Nanobody design against a Mucilaginibacter sigma-24 subunit

A lone tryptophan stands among the other aromatics, leucines and glutamates of a mostly helical site on the target, the ECF-subfamily sigma-24 subunit of RNA polymerase from Mucilaginibacter. All structures and binding effects described here were computed, and none was measured.

Target sequence: MPLYKELADDQILQSWISGDDQAFAEIYNRYWKRLVALAYTHTKDKFLAEEITQEVFLSLLNRKDSLKILTLSAYLNSAVKFAIYKYIYSRNRRIEIFNAVTKNAKGELPDEIVHAKFLNEYLNDVINKLPEKCRMAYGYSREMGLSTKQIAELMGISERTVEYHILKALNTLKIHLKEFLMIVTIVKFLSNIK

Starting nanobody (VHH): QVQLVESGGGLVQAGGSLRLSCAASGSIGRIRMAGWYRQAPGKQRELVATIFGSFVANYADSVKGRFTISRDNAKNTVYLQMNSLKPEDTAVYYCRHLYLSRNHALKYWGQGTQVTVSS

The two are predicted to dock like this:
Amino acid sequence: MPLYKELADDQILQSWISGDDQAFAEIYNRYWKRLVALAYTHTKDKFLAEEITQEVFLSLLNRKDSLKILTLSAYLNSAVKFAIYKYIYSRNRRIEIFNAVTKNAKGELPDEIVHAKFLNEYLNDVINKLPEKCRMAYGYSREMGLSTKQIAELMGISERTVEYHILKALNTLKIHLKEFLMIVTIVKFLSNIK
Amino acid sequence: QVQLVESGGGLVQAGGSLRLSCAASGSIGRIRMAGWYRQAPGKQRELVATIFGSFVANYADSVKGRFTISRDNAKNTVYLQMNSLKPEDTAVYYCRHLYLSRNHALKYWGQGTQVTVSS
């Protein structure tokens, strides 16, 4: 629709949040090629770049009801950069790609609110990749507030085994949190050049 | 566990039409995004069409106006209507479904269906 193409990002985003599904199509069309190109610059793999970009749009769609105040372009650029980081971390190439991302992202570094959102998404991805029993015990403890005794009864295992699973989950999260914070700190430091 | 089964491929003359279907054989909730990809021999797999929800469709430039992606509500089935087929459309076509759970995206591929367009 010509009308959608004429709307500013804030207007099209508000229209989508208010229930106009065609507004999401405009957001996608406005940003798809741009974000794929950004992801491709760092991955050198068109298929992976498209996958990363599709996941960014899927995440945006899922957060429709929780989005409040957002600069759409900054959000999407940051979402792609953090998705690239998550991919590269699993491939042990994070330092080289991180430096390239920070140079490309000058003036577009995430603010505190965007960092919190990406931290939550990052940690949720880590939680989902935990061994099943670790993920279950962690979820019952953190999300439902169950005691070790209650979790043990629910899972049919000893309290000591529950404690082991929770500790393993927490240690895994600590490692990934440290790496996430190191990257954010390095990005901020490099952006504060002399 | 979800399995995706493509159907509707085959041999067709240039200018003809085919309708591909991709049905999920399990249930893990609603499809948030689905798409069709294709891969010709010796070429990279390319994105052909995507649909977000049941109503937001997007297409590669090479197929705009000729292909239509759609979704059957509640059946977890995605279709690709391919009209005005050209020999260049010859490829194995793959469907992909993405579900978003609370914690991550669940990603599934079909096994592929051959489409051959003769001149």

Residues are numbered sequentially along each chain, not by an antibody scheme. Every mutation was made in the binder, on the best design up to that point, called the incumbent.

Trial 1. F55N replaced a CDR2 phenylalanine that rested against target D21. Next to the incumbent, the variant was predicted to bind equally well, and it was not kept. The asparagine hydrogen-bonded to target Q22, so a polar contact apparently made up for the lost ring at this polar edge of the site.

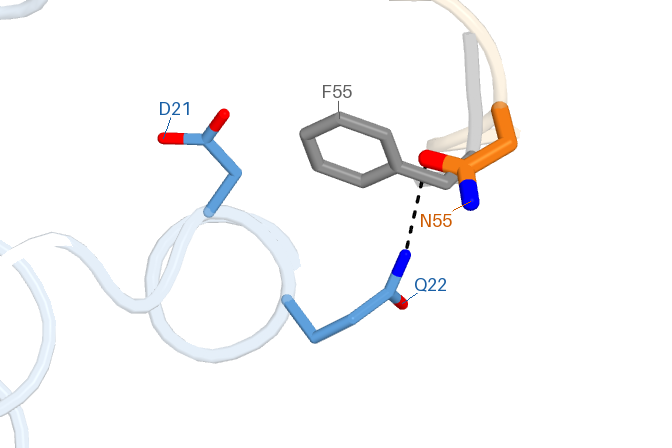
F55N near target D21 and Q22, with the old side chain gray, the new one orange and target residues blue. Throughout, dashed lines are the polar contacts of just the one model drawn; the text counts only contacts that most of the models share.

Trial 2. V56A/R96L/K107Y changed a CDR2 valine lying against target A25 and two CDR3 residues that formed salt bridges, R96 with target E51 and K107 with target E55. The variant lost predicted affinity and could not be placed reliably on the target. Leaving both glutamates without a positive partner was a plausible cause, though V56A may have contributed.

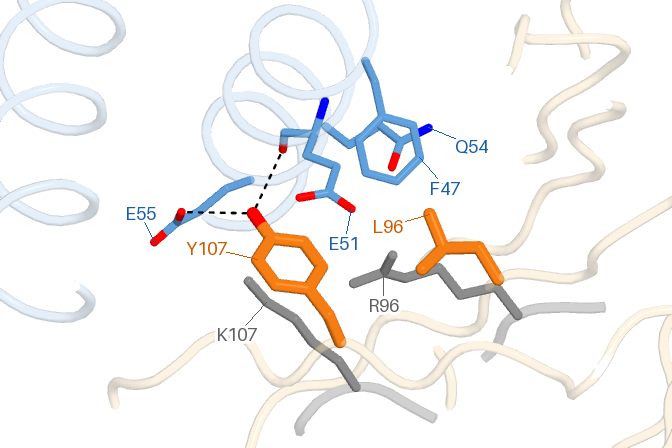
K107Y and R96L with target F47, E51, Q54 and E55.

Trial 3. F52E/N103Y/K107N altered the CDR2 ring seated among target F24, Y28, F57 and L61, a CDR3 asparagine that grazed target D125 and N128, and the lysine paired with target E55. With these mutations, binding was likely to be poorer, and no dependable binding mode emerged. A carboxylate is costly to bury among hydrophobic residues, but the lost lysine could also have mattered.

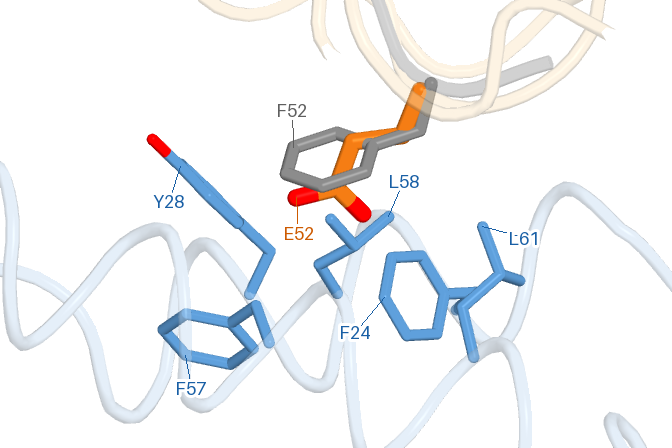
F52E, laid onto the earlier design's pose, among target F24, Y28, F57, L58 and L61.

Trial 4. F52R changed that same ring alone. The incumbent remained the better binder in the prediction, and the variant's position on the target was uncertain. This isolated position 52 and suggested that its hydrophobic pocket accepted a charge poorly, even on a long, partly aliphatic side chain.

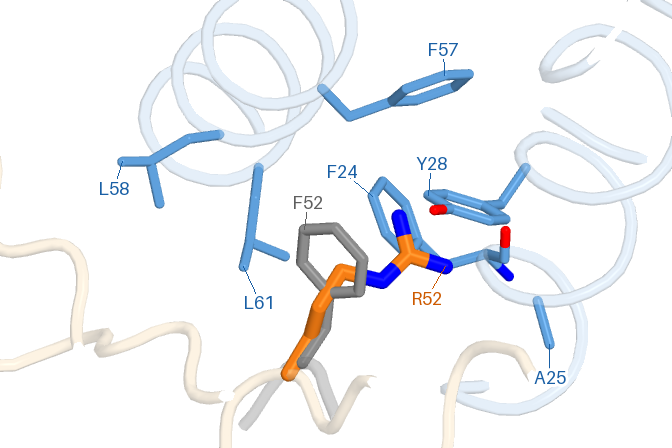
F52R, laid onto the earlier design's pose, among target F24, A25, Y28, F57, L58 and L61.

Trial 5. H104N replaced a CDR3 histidine that had no consistent contact with the target. As modelled, the mutant looked like a wash and was set aside. The asparagine found no steady partner either. Elsewhere, binder F52 reached target L58 and binder V56 reached target F24, without evident benefit.

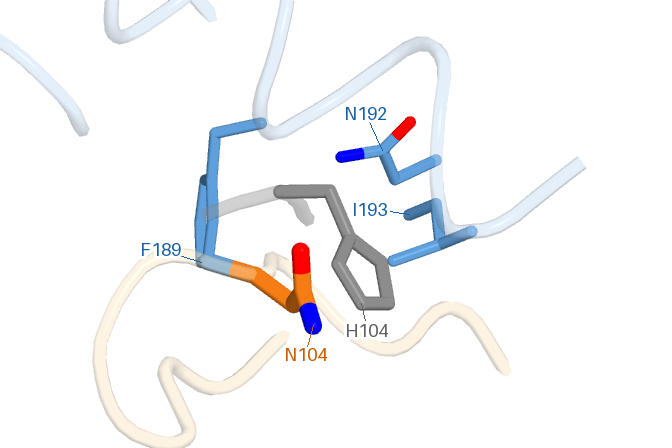
H104N, with the old binder laid onto the new pose, and target F189, N192 and I193.

Trial 6. V56I/R96L/K107L enlarged the valine beside target A25 and put leucines in place of the partners of target E51 and E55. Compared with the incumbent, the variant was predicted to bind worse, and it had no trustworthy pose. Position 56 had grown here and shrunk in trial 2, which pointed to the shared loss of both positive charges as the likelier problem.

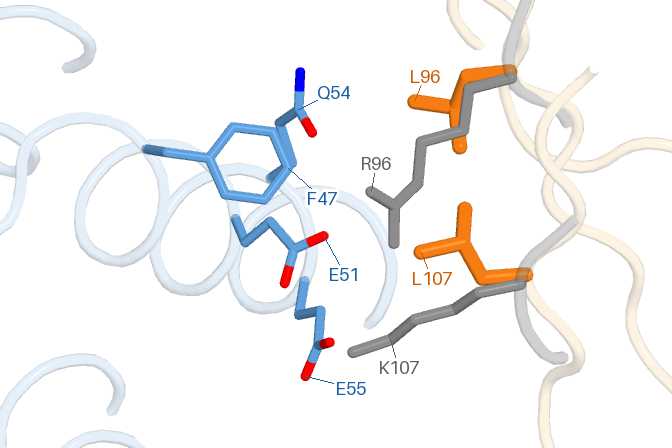
K107L and R96L, laid onto the earlier design's pose, with target F47, E51, Q54 and E55.

Trial 7. F55L/L100M/A105S changed the ring against target D21, a CDR3 leucine touching target L58 and N62, and a CDR3 alanine that brushed L58. The variant kept its predicted affinity, and the incumbent stayed. The new leucine and methionine preserved the old contacts, while the serine lay against target E55 and hydrogen-bonded to it. That bond may have gained little over the serine's bonds to water.

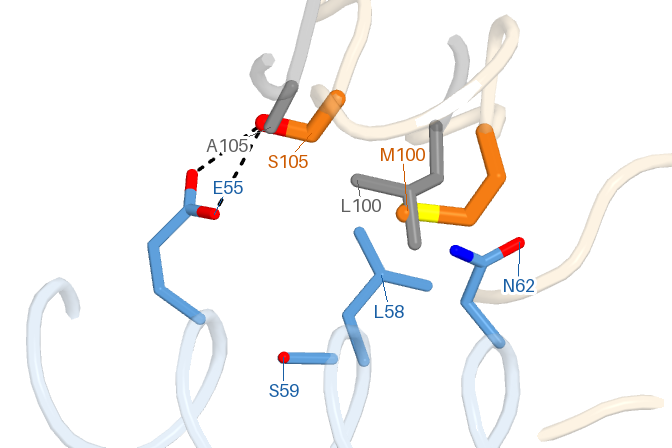
L100M and A105S with target E55, L58, S59 and N62.

Trial 8. L98F enlarged a CDR3 leucine that leaned on target L58. Binding was expected to be comparable, and the mutation was not adopted. The phenylalanine still met L58, and binder framework Q44 gained a hydrogen bond to target D45 and contact with target F47. Extra hydrophobic bulk seemed tolerated but unrewarded.

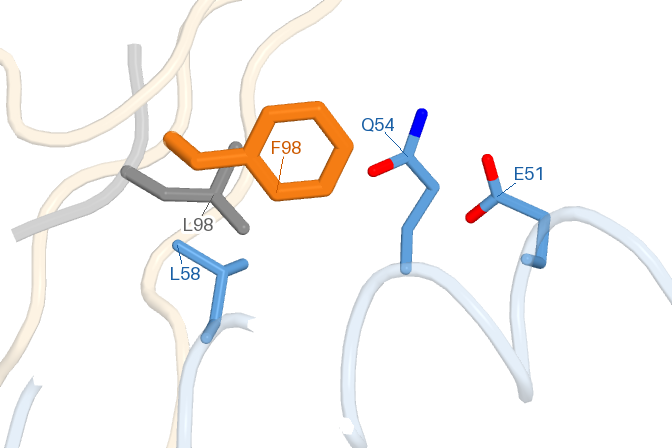
L98F with target E51, Q54 and L58.

Trial 9. L98T put a smaller, polar, branched residue at the same position against target L58. The incumbent was outperformed in the prediction, and L98T was carried forward. The threonine only skimmed L58, and binder L100 lost its contact there, but binder R96 gained a hydrogen bond to target Q54 and binder V56 reached target F24. The smaller side chain may have left the neighboring arginine room to settle.

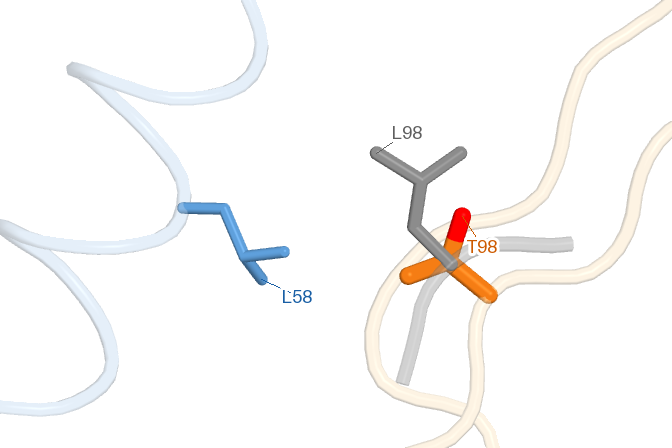
L98T beside target L58.

Trial 10. F52W/L100I/N103G changed the ring now among target F24, Y28, F57, L58 and L61, the leucine on target N62, and an asparagine with no lasting contact. In the model, the mutant looked like an improvement, and it became the incumbent. The tryptophan kept the pocket contacts and extended to target Q54, the isoleucine met L58, and the glycine came lightly against N62. Fuller occupation of the pocket was a reasonable explanation, but no mutation could be credited alone.

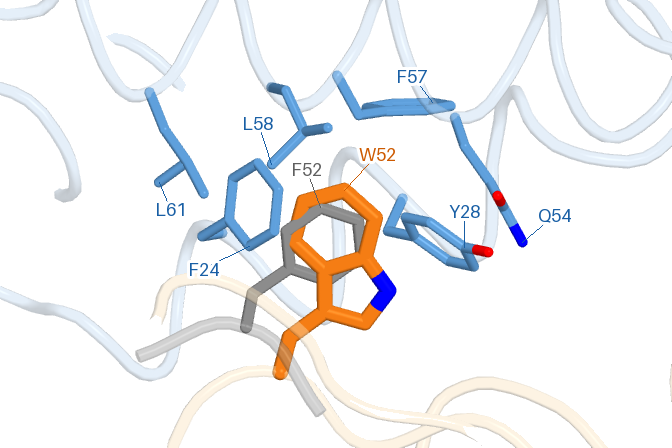
F52W among target F24, Y28, Q54, F57, L58 and L61.

Trial 11. R96K exchanged the arginine that formed a salt bridge with target E51 and a hydrogen bond with target Q54. Next to the incumbent, the variant was predicted to bind far worse. The lysine made both interactions, so the contacts did not explain the drop. Arginine's longer reach and flat guanidinium group, with its several hydrogen-bond donors, may have held the two partners in a better geometry.

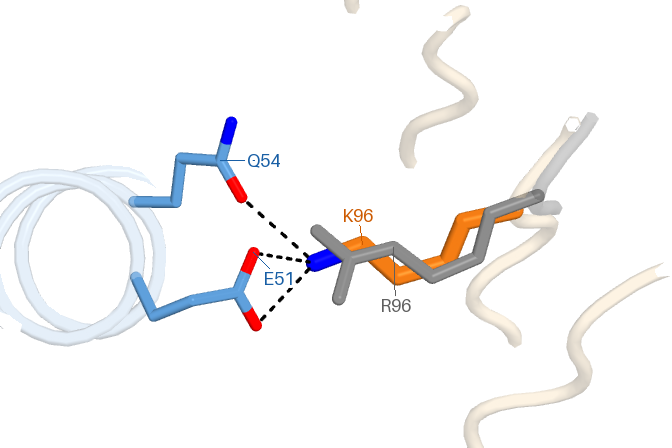
R96K with target E51 and Q54.

Trial 12. T50I/R96Q/I100V changed a CDR2 threonine at the fringe of target Y28 and Q54, the arginine holding E51 and Q54, and the isoleucine on target L58. The variant suffered a large loss of predicted affinity. The new isoleucine met Y28, but the glutamine had no steady partner and the valine only grazed L58 and N62. Binder Y37 and Q44 lost hydrogen bonds to target E51 and D45, and binder W52 left Q54. New bonds from binder R32 to target N62 and from binder N58 to the backbone of target A25 did not compensate. Given trial 11, losing the arginine was the leading suspect.

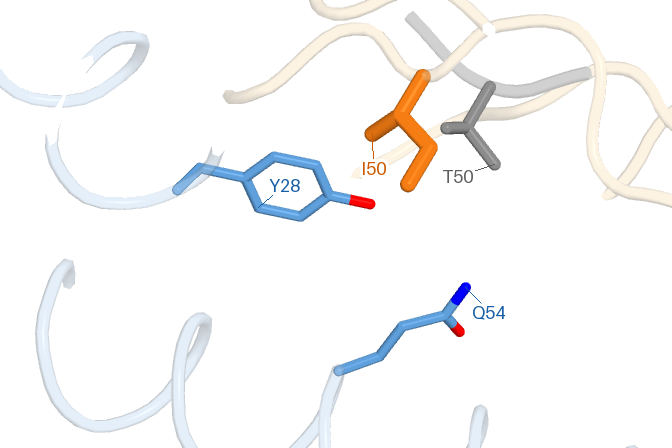
T50I with target Y28 and Q54.

Trial 13. F55I/T98G/I100V replaced the ring that now lay on target A25 and Y28, along with the threonine and isoleucine against target L58. With these mutations, binding was likely to be far poorer. The new isoleucine sat by target D21 and Q22, the glycine hardly reached L58, and the valine contacted N62. Binder A105 and K107 moved against L58, with K107 also bonding to the E51 backbone, while binder R96 lost its bond to Q54. Trimming these side chains together may have let the interface slip.

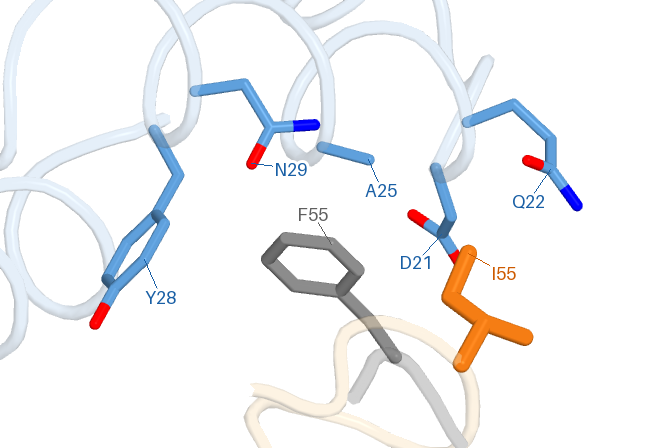
F55I with target D21, Q22, A25, Y28 and N29.

Trial 14. A57V/N58G/K107Y altered three binder residues: A57 touched target Y28, N58 hydrogen-bonded to Y28 and lay against it and target W32, and K107 paired with target E51 and E55 while bonding to target Y87. The incumbent remained by far the better predicted binder. The valine and glycine kept only faint contact with Y28, the tyrosine rested on target L58, and binder F55 picked up target D21 and Q22. A weaker hold on Y28 and the missing salt bridges probably both counted.

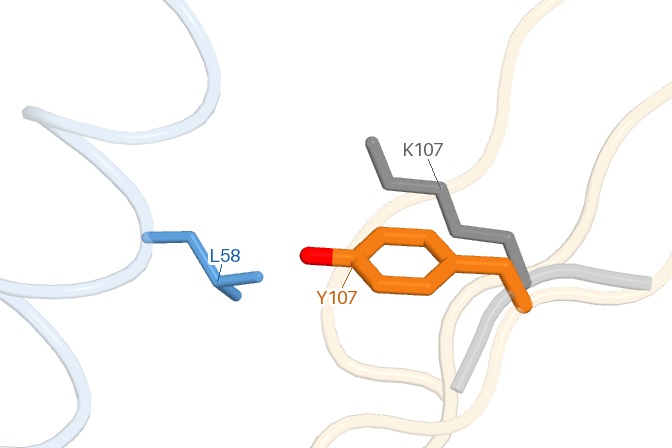
K107Y, with the old binder laid onto the new pose, beside target L58.

Trial 15. T50I/R96Y/G103I changed the threonine near target Y28 and Q54, the arginine on E51 and Q54, and the glycine skimming target N62. As modelled, the mutant looked like a large step backward. I50 contacted Y28 and Q54, and I103 found no regular partner. Y96 still hydrogen-bonded to Q54 but could form no salt bridge, and binder Y37 and Q44 again lost their bonds to target E51 and D45. A neutral donor seemed a poor substitute for arginine, although the isoleucines could have shared the blame.

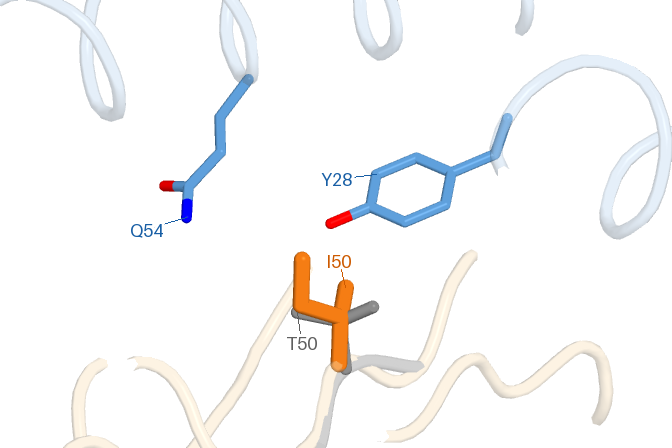
T50I, with the old binder laid onto the new pose, beside target Y28 and Q54.

Trial 16. W52F/H104N/K107R restored phenylalanine in the hydrophobic pocket, replaced the unengaged histidine, and exchanged the lysine that held target E51, E55 and Y87. The variant was predicted to bind about as well as the incumbent and was not retained. The phenylalanine kept the pocket contacts except Q54, the asparagine stayed unengaged, the arginine paired with E55 alone, and binder F55 gained target F24. Either ring apparently suited the pocket, though a small loss could have been masked by a gain elsewhere.

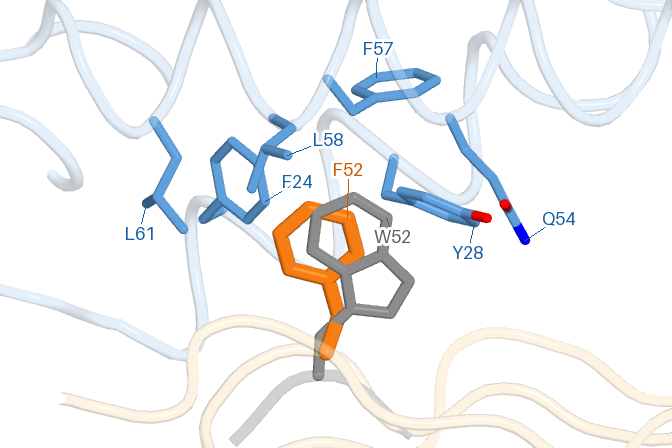
W52F among target F24, Y28, Q54, F57, L58 and L61.

Trial 17. S101V/H104N/K107R changed two CDR3 residues without steady target contacts and the same lysine on target E51, E55 and Y87. The variant gained predicted affinity and became the incumbent. V101 and N104 stayed out of regular contact, R107 formed a salt bridge with E55, and the backbone of binder G103 gained a hydrogen bond to target N62. A better-organized loop was one possible reason. This variant differed from that of trial 16 at both 52 and 101, so neither difference could take the credit.

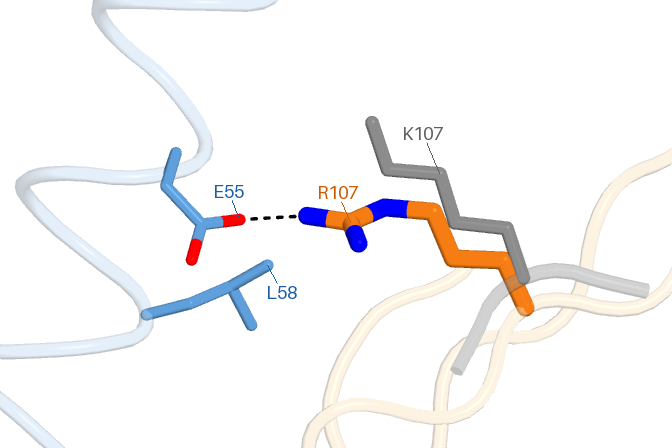
K107R, with the old binder laid onto the new pose, beside target E55 and L58.

Trial 18. T50I/W52Y/G103E changed the threonine near target Y28 and Q54, the pocket tryptophan, and the glycine bonded to target N62. Binding was expected to be far poorer. The isoleucine met Q54, the tyrosine retained only Y28 and F57, and the glutamate traded the backbone bond for a salt bridge with target R63. Binder M33 gained target L58, while binder F55 left Y28. The tyrosine's hydroxyl may have fitted the hydrophobic pocket badly, or the isoleucine may have crowded it.

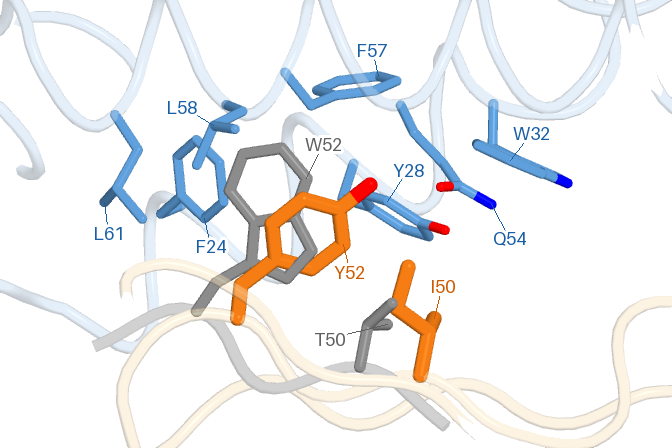
W52Y and T50I with target F24, Y28, W32, Q54, F57, L58 and L61.

The best design overall came from trial 17 and carried F52W/L98T/L100I/S101V/N103G/H104N/K107R. It was predicted to bind far better than the starting nanobody, with moderate confidence in the modelled interface.

Final sequence: QVQLVESGGGLVQAGGSLRLSCAASGSIGRIRMAGWYRQAPGKQRELVATIWGSFVANYADSVKGRFTISRDNAKNTVYLQMNSLKPEDTAVYYCRHTYIVRGNALRYWGQGTQVTVSS

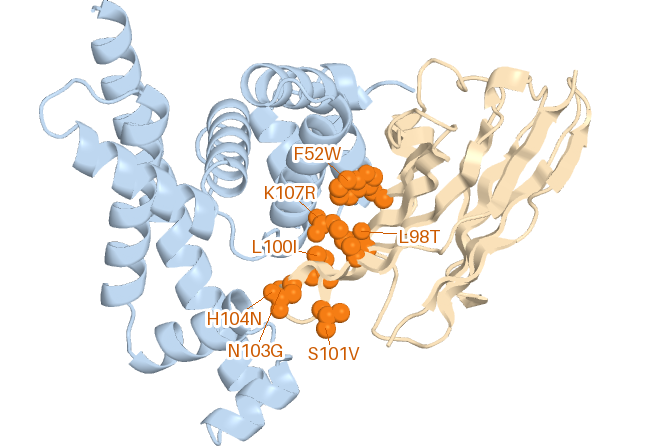
The final complex, with the target pale blue, the binder pale orange and the side chains that differ from the start as orange spheres.

The predictions favored a binder that filled the target's hydrophobic pocket and answered its acidic patch. The pocket of F24, Y28, F57, L58 and L61 suited tryptophan or phenylalanine at binder position 52. Target E51 and Q54 called for arginine at 96, where even lysine fared far worse, and target E55 for arginine or lysine at 107. Beside target L58, threonine at 98 did better than leucine or phenylalanine. Supporting contacts came from binder F55, A57 and N58 around target Y28, from I100 and the G103 backbone at target N62, and from M33, Y37 and L47 along target F47, E50, E51 and Q54.

The clearest things to avoid, by these predictions, were a charge at 52 and any of the replacements tried for R96. Neutral residues at 107, T50I, W52Y, N58G, T98G and I100V appeared only in variants predicted to bind worse, but always alongside other mutations, so their individual costs remained uncertain.